# Substitutions in a minibinder against a Rubrobacteraceae transcriptional repressor

The binder covers a surface of this transcriptional repressor where a short loop runs into a helix, flanked by basic side chains on one side and an exposed glutamate on the other. All structures and outcomes here are computed, and none is confirmed by experiment.

Target sequence: MPQDSKHIVSERLKSAGLRVTPQRRAVLGAFRGGESGHLTADEVFEVARRELPELARATVYNSLAELVRVGLLRTVEGLGAVRYDPNLDPEHHHFRCLNCGRLYDVRPEGMEGLRLPDAGFGVKRTVVLFEGICGRCSERNL

Starting binder, 86 residues: MSRRRIRELEREFLRVLRRVWPPDSVEIARRIVERMKRADREEARRLAERFLEMLYEDFEDELDDEDVKRALRLAERLFDAIVEAQ

Predicted complex (target, then binder):
């Protein structure tokens, strides 16, 4: 593997205030693949153990929780298992198909106009999940 | 003999490593050492080279720390002893 990829993971850990360790490198490194990083903990474990066969499953769960706590990952919740997302772009959100379960990255329109009707809340972040039937599943039903 | 030396080096390596790594990381190190001990010479050498690389990369900003320096020296001696014993 290119040394640049390993260096990037190590630098992200250090910038978040974490000491570089084998499990943190392997777990965060699982998201370097060419696809969107909406992985369950079990999927992270399977990818990470290819690089670090000695990795225990419990260690993966603890590392994922830690990476969420320090802001290097976010969780996406829906109808199925929790998924982890390395994309920290505040404008990206998700659509989940209720038929196939696929999770899509989306950028909704009109988000700046979204307000809570009651005063007194200090909103720090808005997370939006749309649920419905994706285009693939709609086409199949025709 | 060499098995006694390996046990002593391993014990000391893990003891020093606990000063600089959290318990989950030390357990991973212990498991890698156990895998080296069960491998044939060629595989043990490959595991040793890979693990030593990992240690130097993970500690790259801490190479002046006395515990880190000692852990790395113990690792080199331990891995050499294991490979030679296979």
């Amino acid at each position: 593997m290119p040394q640049d990829s390993k260096h990037i993971v190590s630098e992200r850990l250090k910038s978040a205030g974490l000491r570089v360790t084998p499990q943190r490198r392997a777990v965060l490194g699982a998201f370097r693949g060419g696809e969107s990083g909406h992985l369950t903990a079990d999927e992270v474990f399977e990818v990470a153990r290819r690089e670090l066969p000695e990795l225990a499953r419990a260690t993966v769960y603890n590392s994922l929780a830690e990476l969420v706590r320090v802001g290097l990952l976010r969780t996406v919740e829906g109808l199925g298992a929790v998924r982890y997302d390395p994309n920290l772009d505040p404008e990206h959100h998700h659509f989940r198909c209720l038929n196939c379960g696929r999770l899509y990255d989306v950028r909704p329109e009109g988000m700046e106009g979204l307000r809570l009707p009651d005063a007194g809340f200090g909103v720090k972040r808005t997370v939006v999940l749309f649920e419905g039937i994706c285009g693939r599943c709609s086409e199949r039903n025709l | 003999m060499s098995r006694r030396r390996i046990r002593e080096l391993e014990r000391e390596f893990l003891r020093v490593l606990r000063r600089v790594w959290p318990p989950d990381s030390v357990e991973i190190a212990r498991r890698i050492v156990e895998r080296m001990k069960r491998a044939d010479r060629e595989e043990a050498r490959r595991l040793a080279e890979r693990f030593l690389e990992m240690l130097y990369e993970d500690f790259e900003d801490e190479l002046d720390d006395e515990d880190v320096k000692r852990a790395l020296r113990l690792a080199e001696r331990l891995f050499d002893a294991i490979v030679e014993a296979q």

Target residues R19 to R25 form the center of the site, with target K14 and E54 at its edges. All substitutions are in the binder. Each mutant is made from, and compared with, the current lead, initially the starting design.

## Binder helix 3 and the loops

The first mutant combines E57Q and D58Y. Binder E57 only grazes target K6 and R25, while binder D58 rests against target V20 and forms a salt bridge with target R25. The mutant is predicted to fall far short of the current lead. No reliable pose emerges, perhaps because two acids are lost beside an arginine or because tyrosine is too bulky.

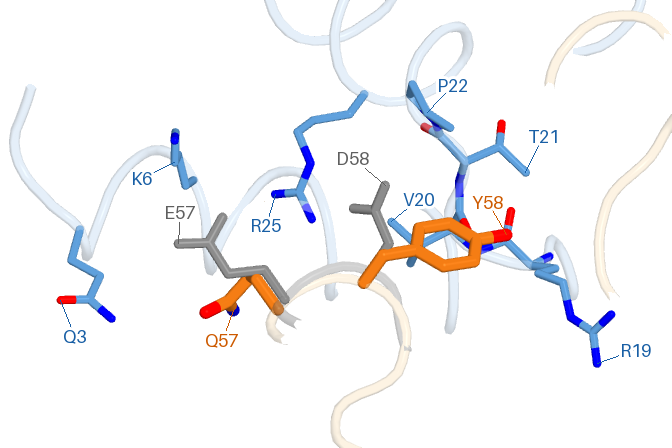
D58Y and E57Q overlaid on the earlier pose near target K6, V20 and R25, with old side chains gray, new ones orange and target residues blue. The close-ups each come from a single predicted structure, whose polar contacts are dashed; the discussion ignores those that don't recur across predictions.

D58R changes the same aspartate, and E60Y replaces a glutamate that pairs with target K14 but lies near the like-charged target E11. The pair is a large predicted loss for binding. The binder has no dependable placement; an arginine facing target R25 could plausibly be repelled.

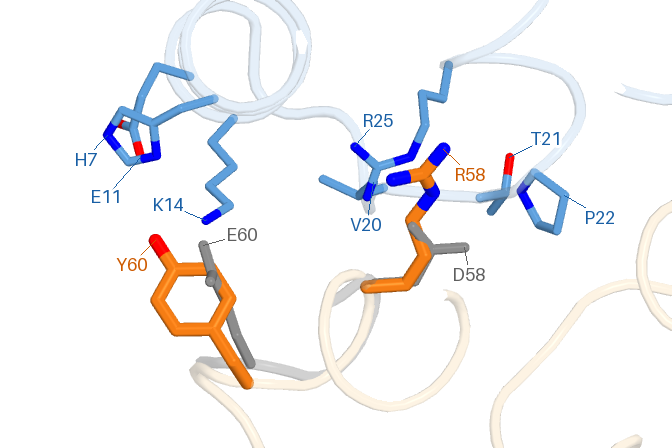
E60Y and D58R overlaid on the earlier pose near target E11, K14 and R25.

D24K alters a helix 2 residue lying against target T59, while D58A removes the acid paired with target R25. This binder is expected to bind much less tightly. Its position is uncertain, and either substitution could be responsible.

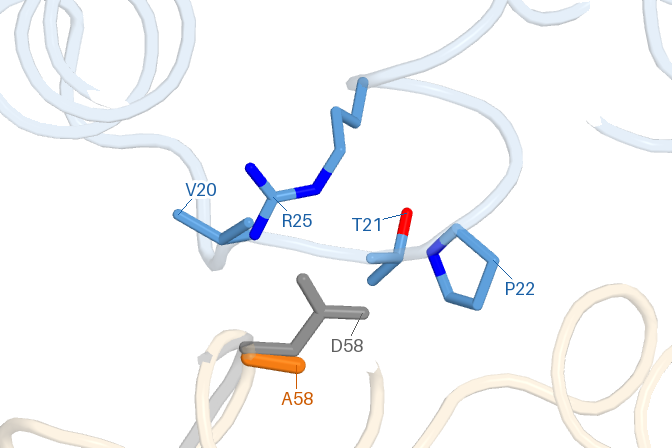
D58A overlaid on the earlier pose near target V20, T21, P22 and R25.

P22L replaces a loop proline that touches target T21, and D61S removes a salt bridge to target K14. Calculations indicate that the pair strongly disfavors complex formation. With no trustworthy pose, a loosened loop and a lost charge pair are both possible causes.

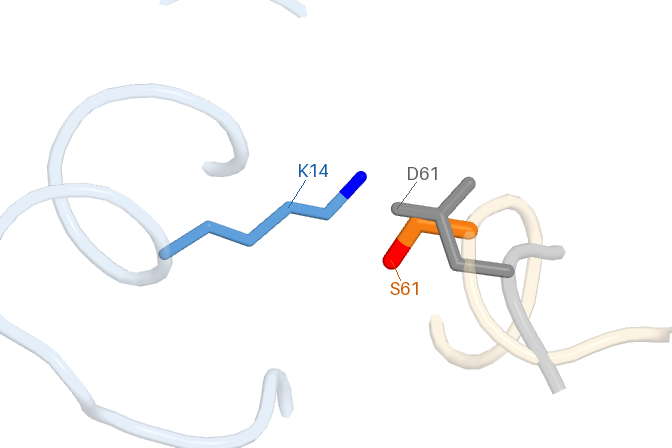
D61S shown with target K14.

L47I changes a residue without a stable target contact, alongside D58A at the position facing target V20 and R25. The predicted effect on binding is roughly null, and the lead stands. Binder A58 still touches target V20, and binder E57 takes up the salt bridge to target R25. The aspartate therefore seems dispensable, which casts suspicion on D24K in the earlier pairing.

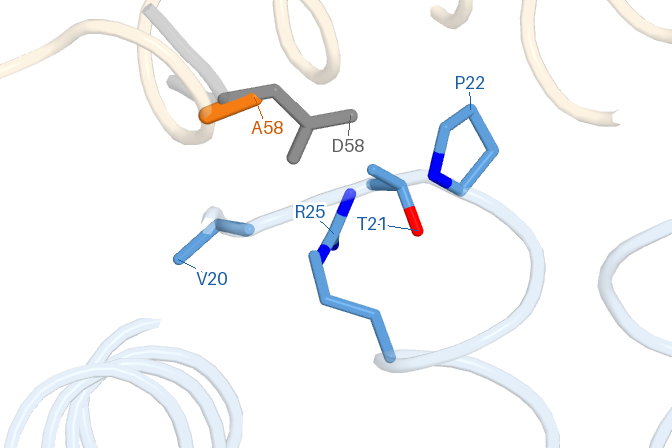
D58A shown with target V20, T21, P22 and R25.

K37E reverses a charge that has no lasting target contact, and D58E lengthens the acid beside target V20 and R25. In the prediction, this mutant badly underperforms the current lead. Binder E58 keeps the salt bridge and shifts its packing to target T21 and P22, while binder E37 stays uninvolved. These contacts do not explain the loss.

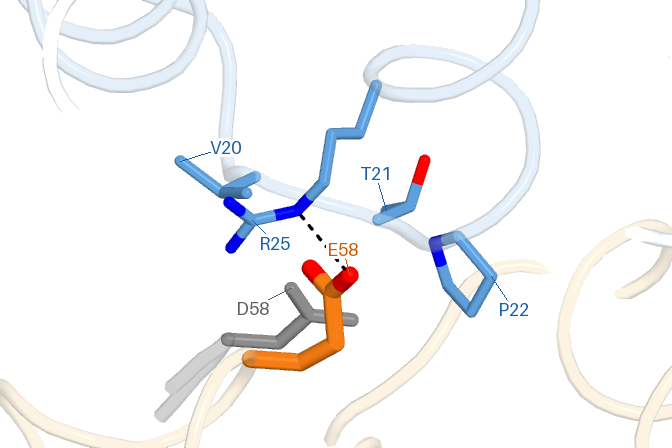
D58E shown with target V20, T21, P22 and R25.

## Binder helix 2 and target T21 to Q23

D24R and I32V alter residues that lie against target T59 and E54, respectively. Together they amount to a large computed loss for binding. No clear pose results. As with lysine, a long cation at binder position 24 may suit this arginine-rich surface poorly, though the smaller valine could also contribute.

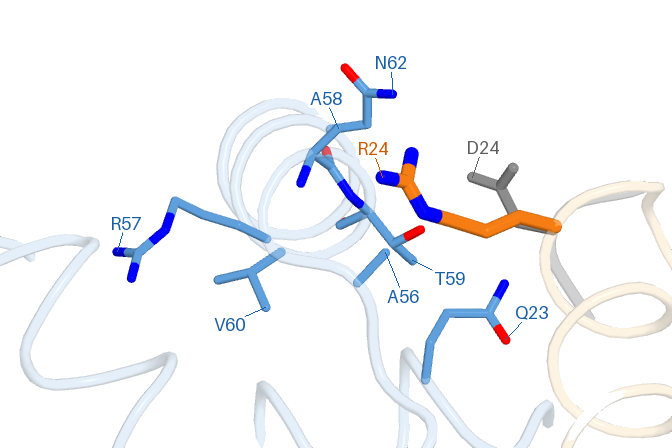
D24R overlaid on the earlier pose near target Q23, T59 and N62.

V20I enlarges a helix 1 residue that makes a backbone hydrogen bond to target R19. S25D replaces a serine that touches target T21 and hydrogen-bonds to target Q23. The binder is expected to bind more tightly, and both substitutions enter the new lead. Binder I20 keeps its hydrogen bond and adds packing against target R19. Binder D25 nestles against target T21, P22 and Q23, hydrogen-bonding to the threonine and to both side chain and backbone of the glutamine. A short carboxylate probably suits the start of this target helix, where backbone NH groups are exposed, although the two substitutions share the credit.

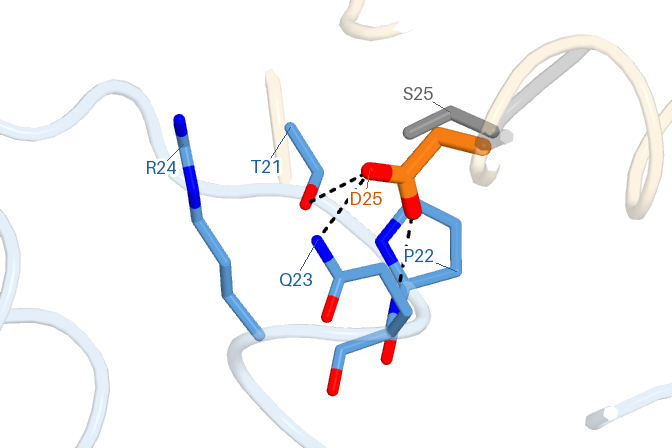
S25D shown with target T21, P22, Q23 and R24.

D25Q alters that hydrogen-bonding aspartate, and E57I removes an acid that pairs with target R25 in the current lead. Calculations indicate that complex formation is heavily disfavored. The binder lacks a credible placement, plausibly because two charged anchors go at once.

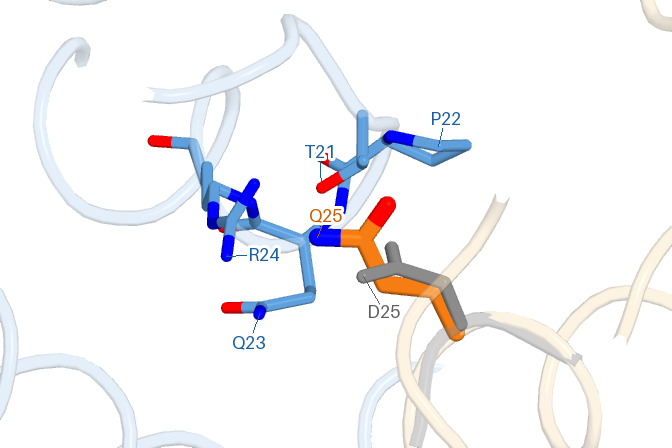
D25Q overlaid on the earlier pose near target T21, P22, Q23 and R24.

D25S restores serine at the position gripping target T21 to Q23, while D64E changes a loop residue with no consistent target contact. The predicted effect is unfavorable. Binder S25 touches target T21 and hydrogen-bonds to target Q23 but loses the other bonds. Since binder E64 remains uninvolved, this suggests that the aspartate contributed to the earlier gain.

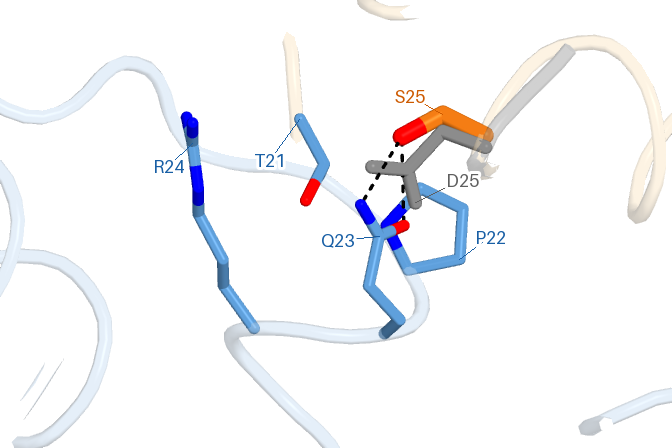
D25S shown with target T21, P22, Q23 and R24.

## Around target P22 and E54

R35L replaces an arginine that lies along target E54 and forms a salt bridge with it, and M54F replaces a methionine resting on target P22. The mutant is predicted to trail the current lead by far. Its pose is unresolved. Leucine cannot pair with the glutamate, and a rigid ring may fit less well than flexible methionine.

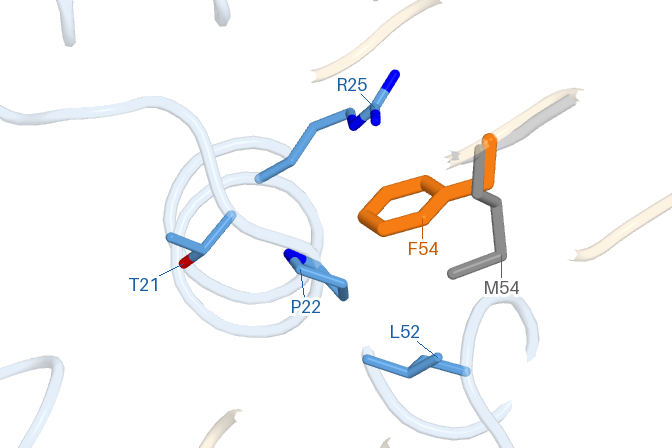
M54F overlaid on the earlier pose near target T21, P22, R25 and L52.

L52I changes a binder residue with no persistent target contact, while M54L again alters the one touching target P22. This is a heavy modelled loss for binding. Neither new side chain holds a contact with the target. Methionine's reach may matter, but the β-branched isoleucine could also disturb binder helix 3.

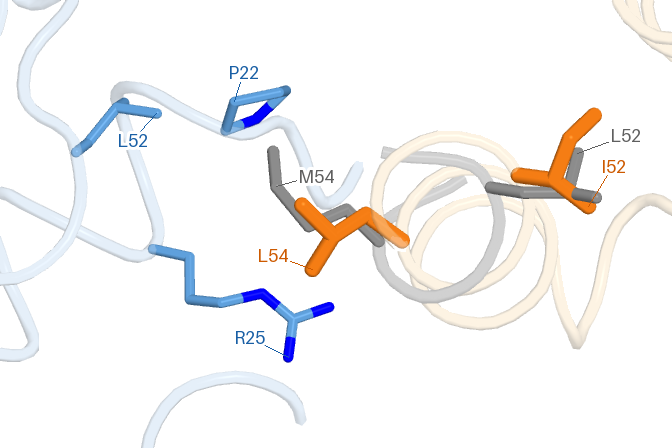
M54L and L52I shown with target P22, R25 and L52.

P22D replaces the binder proline, which now only brushes target T21 and R24, and E60K reverses the charge paired with target K14 and close to target E11. Much weaker binding is expected. Binder D22 gains a salt bridge to target R24, and binder K60 hydrogen-bonds to target H7. These apparently fail to offset losing the pairing with target K14, the proline's rigidity, or both.

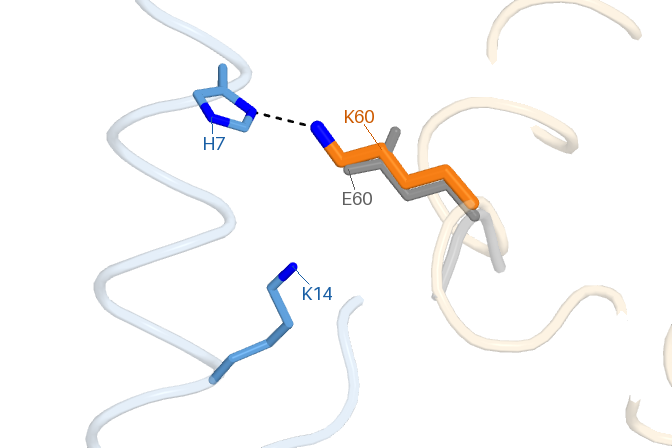
E60K shown with target H7 and K14.

I32Y and R35F replace two residues that pack against target E54, the arginine also supplying a salt bridge. Calculations indicate that the pair strongly disfavors the complex. No well-defined pose remains, and two aromatic rings are probably poor partners for an exposed carboxylate.

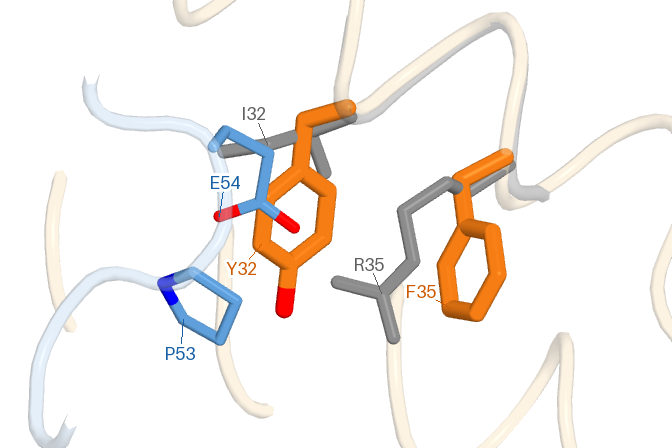
R35F and I32Y overlaid on the earlier pose near target P53 and E54.

## The target's central loop and its neighbors

D24G removes the side chain lying against target T59, and D25Q replaces the aspartate bonded to target T21 and Q23. The computed effect is strongly unfavorable. The binder again has no reliable position. Glutamine may be too long for the aspartate's hydrogen bonds, and glycine may destabilize binder helix 2.

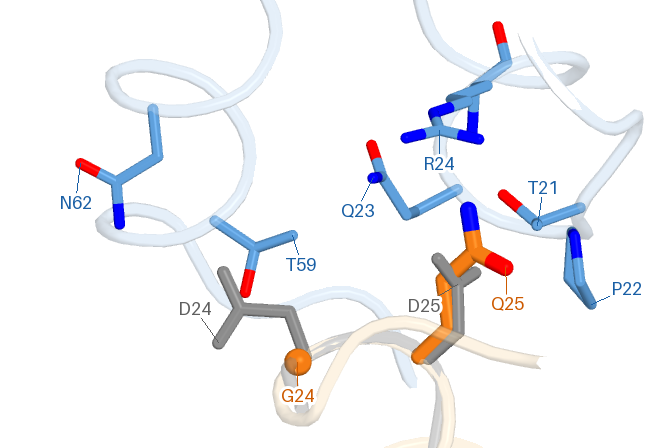
D25Q and D24G overlaid on the earlier pose near target T21, Q23 and T59.

K37R changes a residue with no regular target contact, and D58L replaces the aspartate that touches target V20 and T21 and pairs with target R25. The mutant is predicted to outperform the current lead, and both substitutions are kept. Binder L58 packs against target V20, T21, P22 and R25, while binder E57 forms salt bridges with target K6 and R25. Leucine plausibly fills a partly nonpolar patch while its neighbor satisfies the charge. Binder R37 makes no stable contact, but its contribution is not isolated.

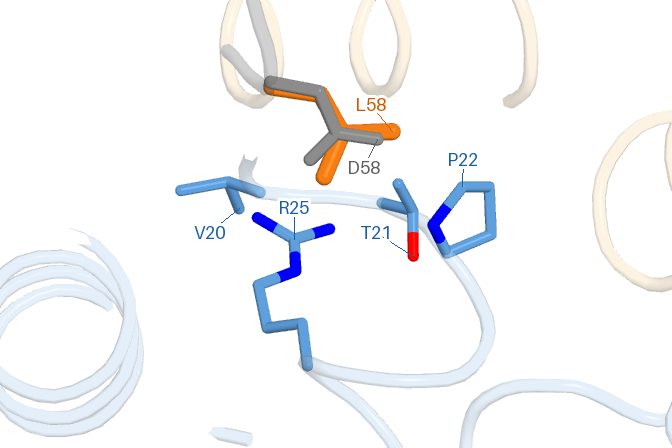
D58L shown with target V20, T21, P22 and R25.

## The interface as a whole

The best design carries V20I, S25D, K37R and D58L. It is predicted to bind far better than the starting design, with a confidently modelled interface.

Final sequence: MSRRRIRELEREFLRVLRRIWPPDDVEIARRIVERMRRADREEARRLAERFLEMLYELFEDELDDEDVKRALRLAERLFDAIVEAQ

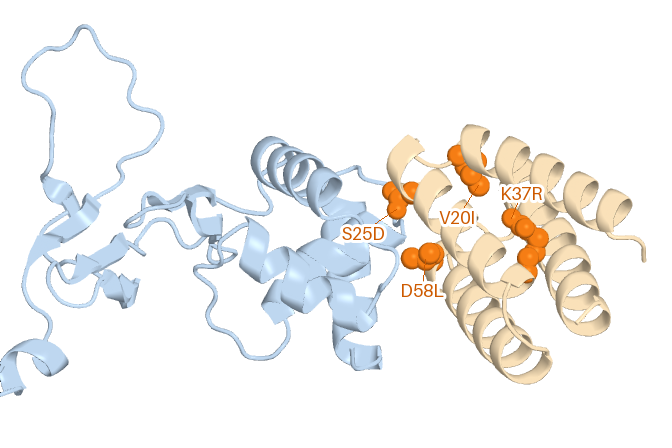
The final complex, with the target pale blue, the binder pale orange and side chains that differ from the start as orange spheres.

Because substitutions come in pairs, preferences at single positions are inferences. The predictions favor a short acid at binder position 25, hydrogen-bonded to target T21 and Q23, surrounded by nonpolar packing: binder I20 on target R19, binder W21 and M54 on target P22, and a medium aliphatic side chain at binder position 58 across target V20, T21, P22 and R25.

Around this center, they favor complementary charges: binder E57 for target K6 and R25, binder D61 for target K14, binder E62 for target R19, and binder R35, supported by binder I32, for target E54. Mutants that replace binder P22, D24, E60 or M54 all fare much worse in the predictions. Also best avoided are glutamine at binder position 25, aromatic rings facing target E54, and tyrosine, arginine or glutamate at binder position 58.